Single-residue edits to a nanobody against a PqqD family protein

The starting design is a 123-residue nanobody modelled against the strands and neighbouring helices of its target, a PqqD family protein from Planctomycetota. All structures and binding effects described here are computed, not measured.

Target sequence: MSNKQCAFVKRGKNTCRNPAIEGFDFCKSHIDQIDSVLRYKVPDHVRLESSSNELGFIFDANLGHVYYLNTPGTYIFSLMKENKPLPEIVRMVSKRYRVDSTKVLSDFRDFYNNLVDLGLIAKHEAS

Starting nanobody: QVQLVETGGGLVQAGGSLRLSCVASGGLSGFFYVGWFRQAPGKERDFVAGIFLGSGRTYYQDSVKGRFTISRDNAKNTVYLQMNSLKPEDTAVYYCKASSYDDDGLISTYDVWGRGTLVTVSS

Predicted complex (target, then binder):
């Protein structure tokens, strides 16, 4: 449980007393606000190759590198390629795999960091 | 355990052709992708062409499209790079790479590289 209070604001006042999700500014009830925290862009040259078994591979068409994705990774990355907002990705993954949204957010954060480290997505600057 | 050996390199005049072979010891059944790369002296290693072994889908760098063809021989655990209309700027050491998965989280890869074969294209 985070010591941090949810940052949800109504009419300019912070009215939410729920604890924020670890590593984010908002609670489960206000998860829609976190889209602005994890910004990303999947470059056009980064391709998703899929098999009939829902297994996937990321192909970097500029560098010729390929990365294996397990089944959940393939699903998450396909939603990212579709430019789905993070709150929607979390809801869809949580429902599909019957996993608590807090766990999904944690797994997505780790996945996001791996993609950035591999150069497969670009961080979005806030300015 | 798995080793890749490139063959077919050599000296050829501009406009000529060569066929490179990438042979995997133990076969290609554990791999999902093979790529050809090249490195000219003093340069970074550059992507040339790749093939996905399941779907057969191929990719080529723009500089080689229409001149190079990547293919697979199902009878011989081998991936080929047919190089036609060769130019002096194609001179490089050519490497093959085979990729398989390593079941290590949401995203992973395990790559094996060959030792390379020299292609020299004289003007």
């Amino acid at each position: 449980m985070s010591n941090k209070q949810c940052a949800f604001v109504k009419r300019g006042k912070n009215t939410c007393r729920n604890p924020a999700i670890e590593g984010f500014d908002f609670c489960k009830s206000h998860i829609d606000q976190i889209d602005s925290v994890l910004r990303y862009k999947v470059p056009d040259h980064v391709r998703l190759e899929s098999s009939s078994n829902e297994l996937g591979f990321i192909f970097d068409a500029n560098l010729g590198h390929v990365y294996y994705l397990n089944t959940p990774g393939t699903y998450i990355f396909s939603l990212m390629k579709e430019n789905k907002p993070l709150p929607e990705i979390v809801r869809m993954v949580s429902k599909r795999y019957r996993v608590d949204s807090t766990k999904v957010l944690s797994d997505f954060r780790d996945f996001y960091n791996n993609l950035v480290d591999l150069g497969l997505i670009a961080k979005h600057e806030a300015s | 355990q798995v080793q890749l050996v490139e063959t077919g390199g050599g000296l050829v005049q501009a406009g000529g052709s060569l066929r490179l072979s990438c042979v995997a010891s133990g076969g290609l059944s554990g791999f999902f992708y093979v790529g050809w790369f090249r490195q000219a002296p003093g340069k970074e290693r550059d992507f040339v062409a790749g093939i996905f072994l399941g779907s057969g889908r191929t990719y080529y760098q723009d500089s080689v499209k229409g001149r190079f063809t990547i293919s697979r021989d199902n009878a011989k655990n081998t991936v080929y790079l047919q190089m036609n209309s060769l130019k002096p700027e194609d001179t490089a050491v050519y490497y093959c790479k085979a990729s398989s998965y390593d079941d290590d989280g949401l995203i992973s890869t395990y790559d094996v590289w060959g030792r390379g074969t020299l292609v020299t294209v004289s003007s």

Numbering is sequential along each chain and follows no antibody scheme. The binder's CDR3 runs alongside a target strand, with L106 and S108 making backbone hydrogen bonds to target N70 and Y68, while the side chains of L106 and I107 reach the target's helices. Binder F32 and Y33 in CDR1 and F52 in CDR2 cover target F57, F59 and V66. Binder R57 pairs with target E49, and framework residues F37 and F47 meet the turn around target G64. Each mutant is compared with the working design, the best found up to that point.

1. S to T at position 99, in CDR3, is likely to benefit binding relative to the starting design. Both residues only graze target V66. Threonine keeps the hydroxyl and adds a methyl group, but the contacts do not explain the gain. The edit is carried forward.

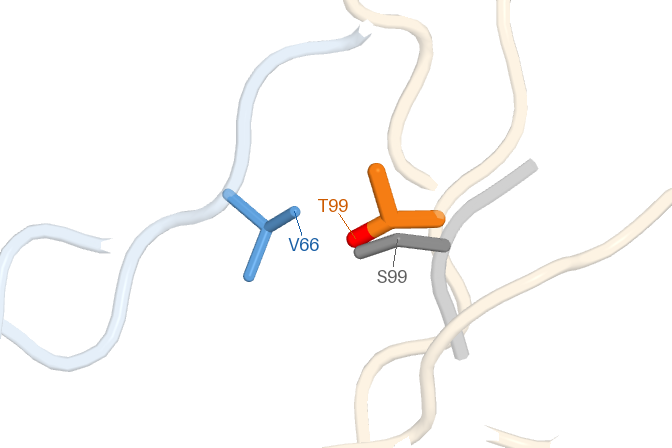
S to T at position 99 near target V66, with the old side chain gray, the new one orange and the target residue blue. These views use one predicted model apiece and draw its polar contacts as dashes; some don't hold up in repeat predictions, and the text doesn't count them.

2. With L to H at position 106, in CDR3, the modelled complex appears far less stable than the working design's. Leucine lies against target P72, G73 and F111 and pairs its backbone with N70. Histidine does neither and merely brushes target Y68, while binder F32 and F37 lose their packing on target Y68 and H65. The polar imidazole probably suits this largely nonpolar patch poorly. Leucine stays.

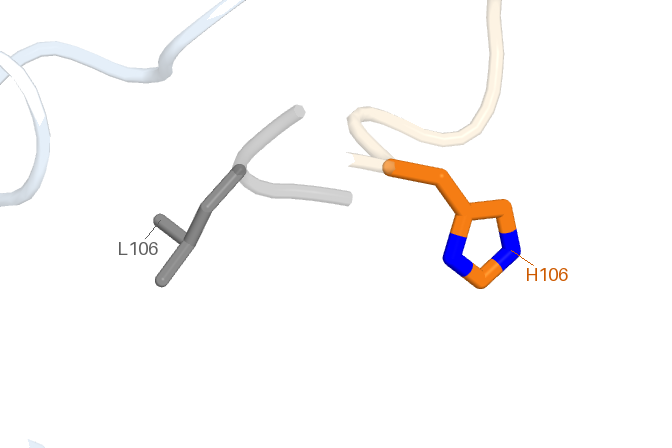
L to H at position 106, with the old binder laid onto the new pose.

3. For S to I at position 108, in CDR3, predicted binding drops sharply. Serine pairs its backbone with that of target Y68. The mutant cannot be placed reliably on the target, so its contacts are unknown, though a bulky, branched side chain may disturb this pairing. The edit is dropped.

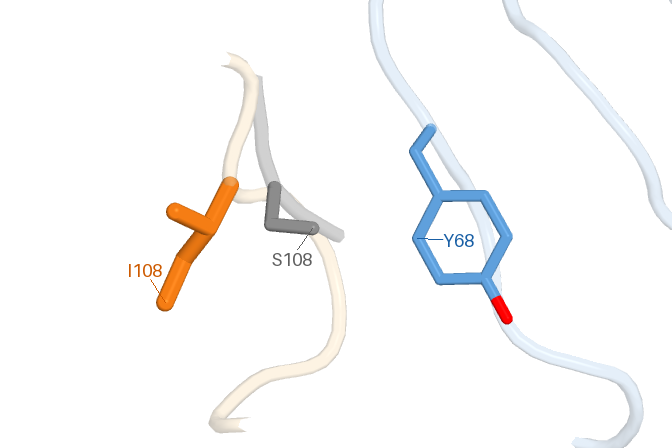
S to I at position 108, with target Y68.

4. The binder carrying F to L at position 52, in CDR2, is predicted to outperform the working design. Phenylalanine touches target F57, F59 and V66, whereas leucine reaches only F57. Binder Y33 also loses its contact with target F59, but binder T99 and W113 now rest on target V66 and H65, respectively. The smaller hydrophobic side chain may let other parts of the nanobody settle closer. The edit is carried forward.

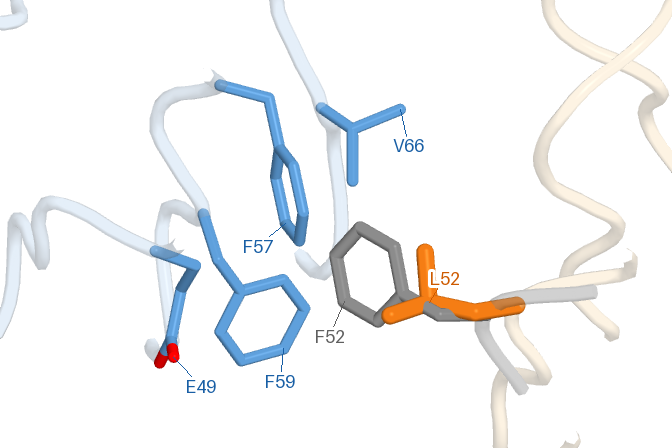
F to L at position 52, with target E49, F57, F59 and V66.

5. R to N at position 57, in CDR2, is likely to be detrimental to binding. Arginine forms a salt bridge with target E49, while the shorter, neutral asparagine finds no lasting partner. Binder T99 also slips off target V66. Loss of the charge pair is the probable cause, and arginine is retained.

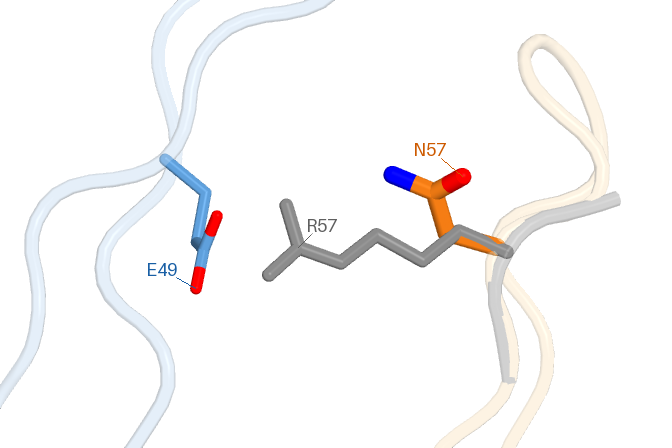
R to N at position 57, with target E49.

6. Carrying G to V at position 105, in CDR3, the computed complex appears more stable than the working design's. The backbone hydrogen bond to target N70 persists, and nearby binder D103 gains packing on target Y68 and its own backbone hydrogen bond to N70. Valine adds no contact itself, so it may help by restricting a loop that glycine leaves flexible. The edit joins the working design.

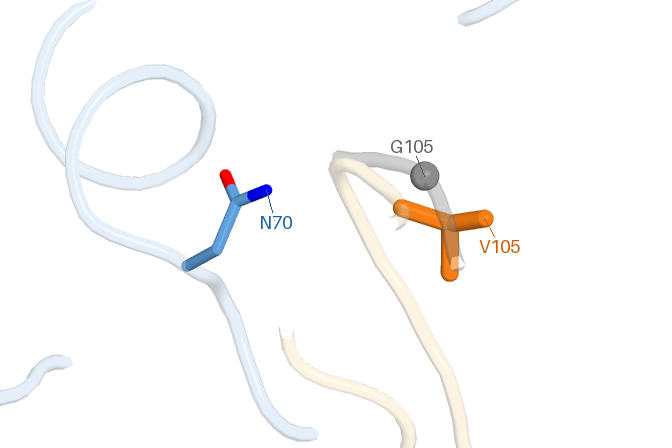
G to V at position 105, with target N70.

7. With I to E at position 107, in CDR3, predicted binding falls steeply. Isoleucine nestles among target Y67, L69, F111 and L118, whereas glutamate leaves them and lies against N70. Binder D103 loses its hold on target Y68, and binder F37 on target H65. New packing by binder Y33 and R57 does not compensate. The likely reason is the cost of burying a carboxylate in a hydrophobic pocket. Isoleucine stays.

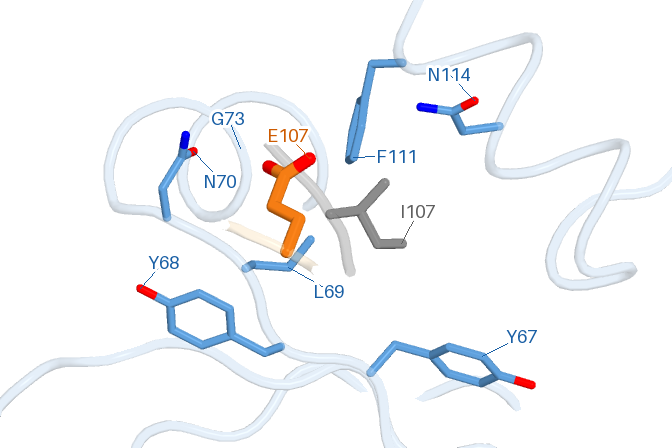
I to E at position 107, with target residues including Y67, L69, N70 and F111.

8. The mutant with F to I at position 32, in CDR1, is expected to match the working design. Isoleucine still touches target V66 and Y68 but gives up F57, and binder T99 loses its packing on target V66. An aliphatic side chain apparently serves about as well as the ring. The edit is not kept.

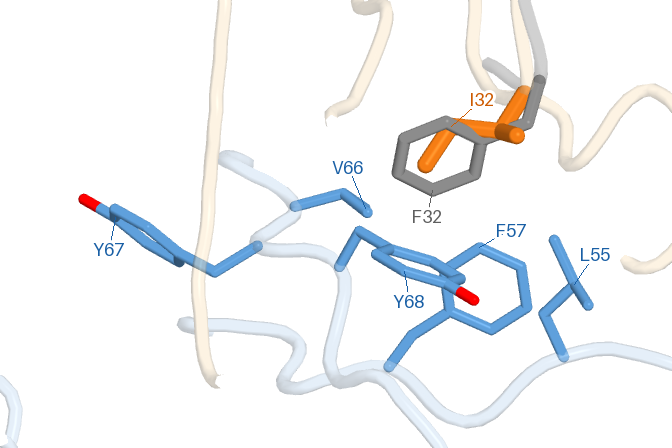
F to I at position 32, with target residues including F57, V66 and Y68.

9. Y to K at position 59, in CDR2, is likely to be neutral for binding. Lysine leans on target F59, as tyrosine does, and adds a salt bridge to target E49. That bridge may be worth little because binder R57 already pairs with the same glutamate. Tyrosine remains.

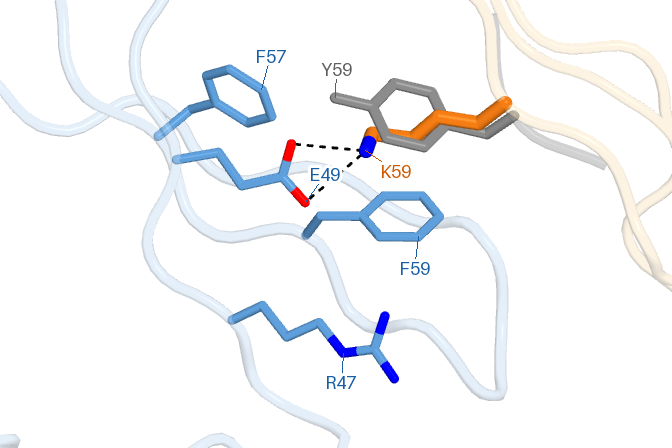
Y to K at position 59, with target R47, E49, F57 and F59.

10. With K to L at position 97, in CDR3, the modelled complex appears about as stable as the working design's. Lysine donates a hydrogen bond to target H65, and leucine has no persistent contact. The bond may do little more than repay the cost of taking lysine out of water. The working design is unchanged.

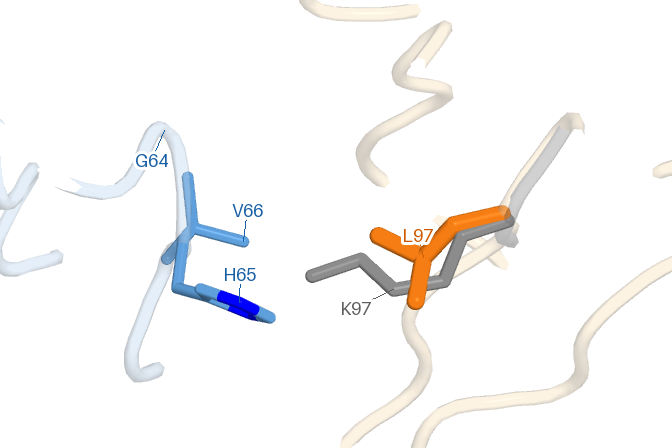
K to L at position 97, with target G64, H65 and V66.

11. For S to G at position 108, in CDR3, predicted binding goes down. Glycine preserves the backbone pairing with target Y68, but binder T109 moves its hydrogen bond from the backbone of target V66 to that of Y68. Binder Y59 gains a bond to target E49. Glycine's flexibility may loosen this strand-like stretch, and serine is kept.

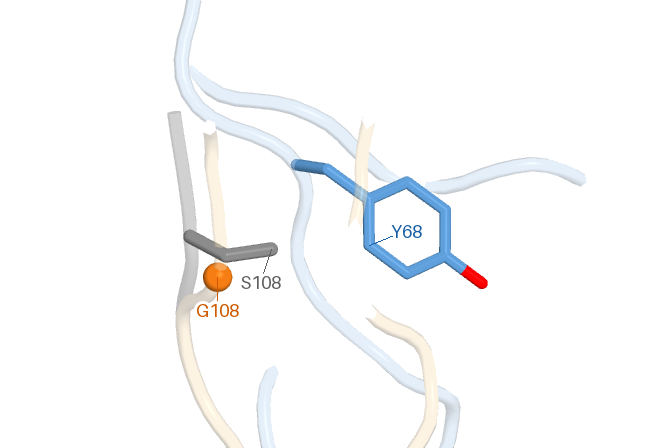
S to G at position 108, with target Y68.

12. The binder carrying S to V at position 108 is predicted to underperform the working design by a wide margin. Valine keeps the backbone pairing and adds packing on target Y68, and binder Y59 again bonds to target E49. However, binder D103 loses its packing on target Y68, binder F47 its packing on target F59, and binder T109 its bond to target V66. Together with isoleucine and glycine, this suggests a site where branching crowds the neighbours but some side chain is needed for support. The edit is dropped.

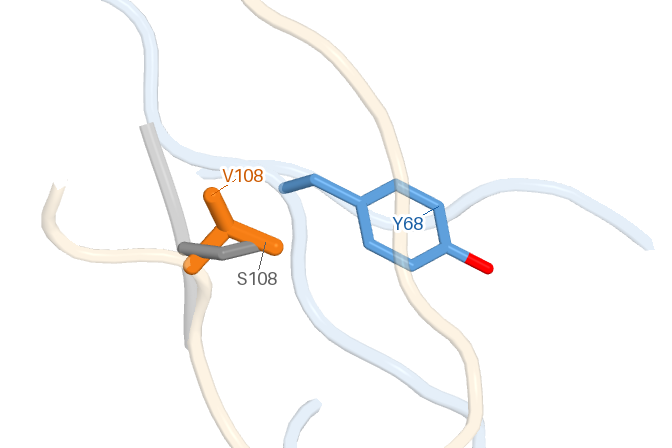
S to V at position 108, with target Y68.

13. T to W at position 109, in CDR3, is likely to leave binding about the same. Tryptophan stays against target Y67 and extends to L118, but forfeits threonine's hydrogen bond to the target's V66 backbone. The added nonpolar contact may offset the lost bond. Threonine remains.

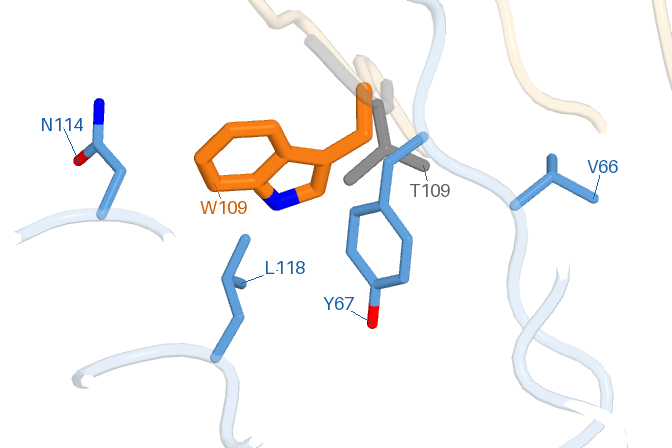
T to W at position 109, with target V66, Y67, N114 and L118.

14. Carrying L to Y at position 106, the computed complex appears as stable as the working design's. Tyrosine preserves leucine's backbone pairing with target N70 and its contacts with P72, G73, I76 and F111. It also touches and hydrogen bonds to target D107, to no evident advantage. Unlike histidine, it seems to offer enough nonpolar surface for this patch. Leucine is retained.

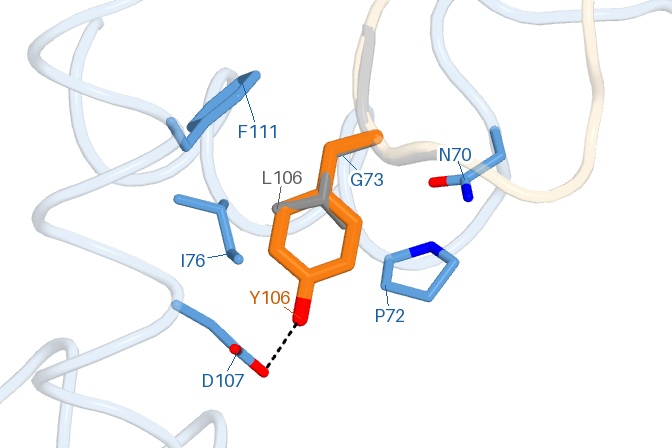
L to Y at position 106, with target N70, P72, G73, I76, D107 and F111.

15. With D to N at position 104, in CDR3, predicted binding stays put. Either residue only skims target N70, so the charge probably matters little at this edge of the interface. The edit is not adopted.

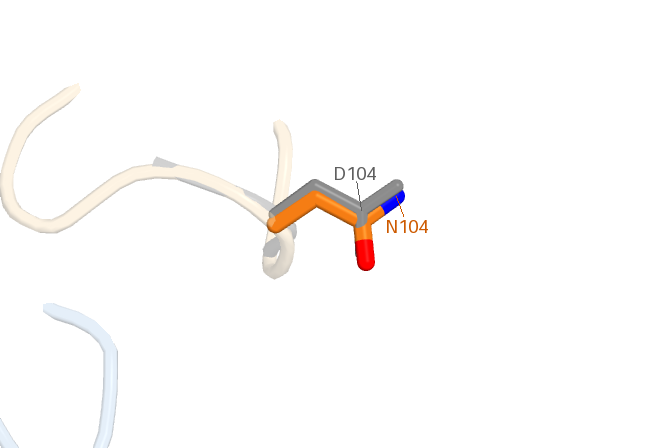
D to N at position 104 of the binder.

16. The mutant with V to L at position 105 is expected to bind about as well as the working design. Both residues make the same backbone hydrogen bond to target N70. This fits the idea that replacing glycine matters more than the exact shape of the side chain. Valine stays.

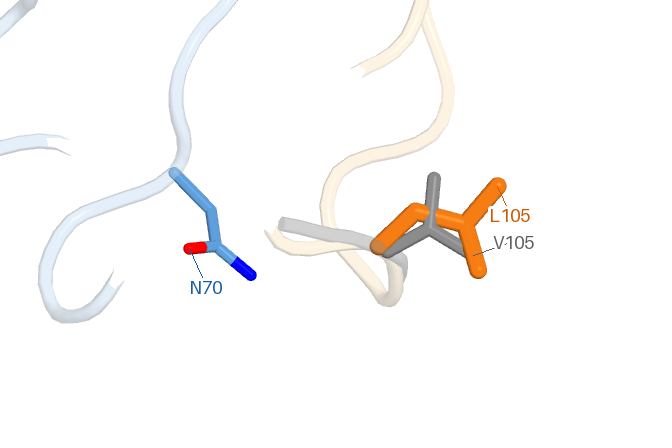
V to L at position 105, with target N70.

17. D to T at position 103, in CDR3, is predicted to be neutral for binding. Threonine keeps the packing on target Y68 and the backbone hydrogen bond to N70, but lacks aspartate's hydrogen bond to Y68, which therefore seems dispensable. Aspartate remains.

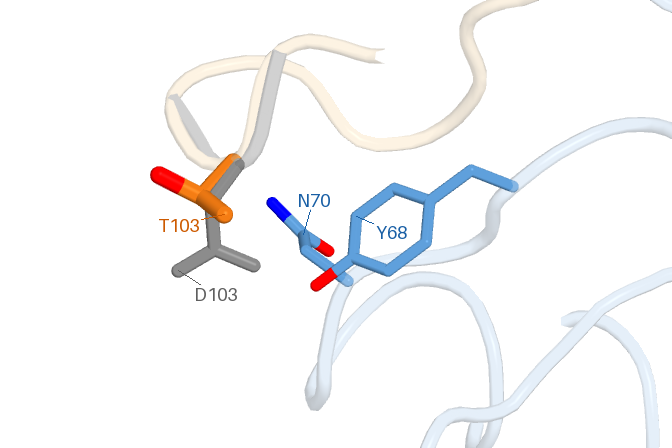
D to T at position 103, with target Y68 and N70.

The best design overall combines S to T at position 99, F to L at position 52 and G to V at position 105. It is predicted to bind far better than the starting design, and its interface is modelled with confidence.

Final nanobody: QVQLVETGGGLVQAGGSLRLSCVASGGLSGFFYVGWFRQAPGKERDFVAGILLGSGRTYYQDSVKGRFTISRDNAKNTVYLQMNSLKPEDTAVYYCKATSYDDDVLISTYDVWGRGTLVTVSS

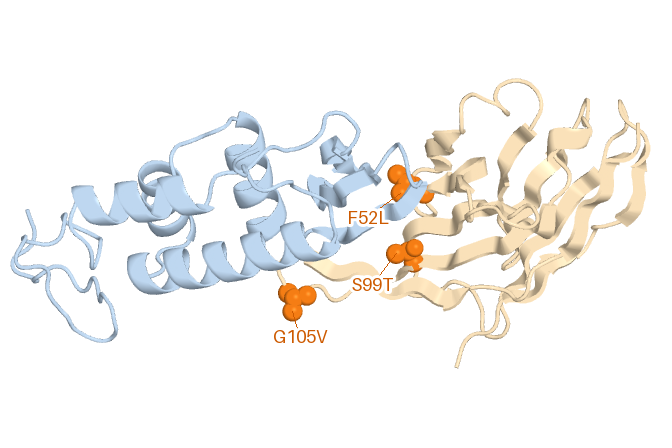
The whole final complex, with the target pale blue, the binder pale orange and the side chains that differ from the start as orange spheres.

For this target, the predictions favor a binder whose CDR3 positions 106 to 108 carry the interface, pairing by backbone with target Y68 and N70. They favor leucine or tyrosine at 106, a hydrophobic residue such as isoleucine at 107 for the pocket lined by target Y67, L69, F111 and L118, and a small, unbranched serine at 108. Around this core, the preferred binder residues are valine or leucine at 105, threonine at 99, leucine at 52, and arginine at 57 opposite target E49. Binder positions 32, 59, 97, 103, 104 and 109 each tolerate the one alternative tried, and an extra polar contact does not by itself improve predicted binding. The choices to avoid are histidine at 106, glutamate at 107 and valine or isoleucine at 108, followed by the less costly glycine at 108 and asparagine at 57.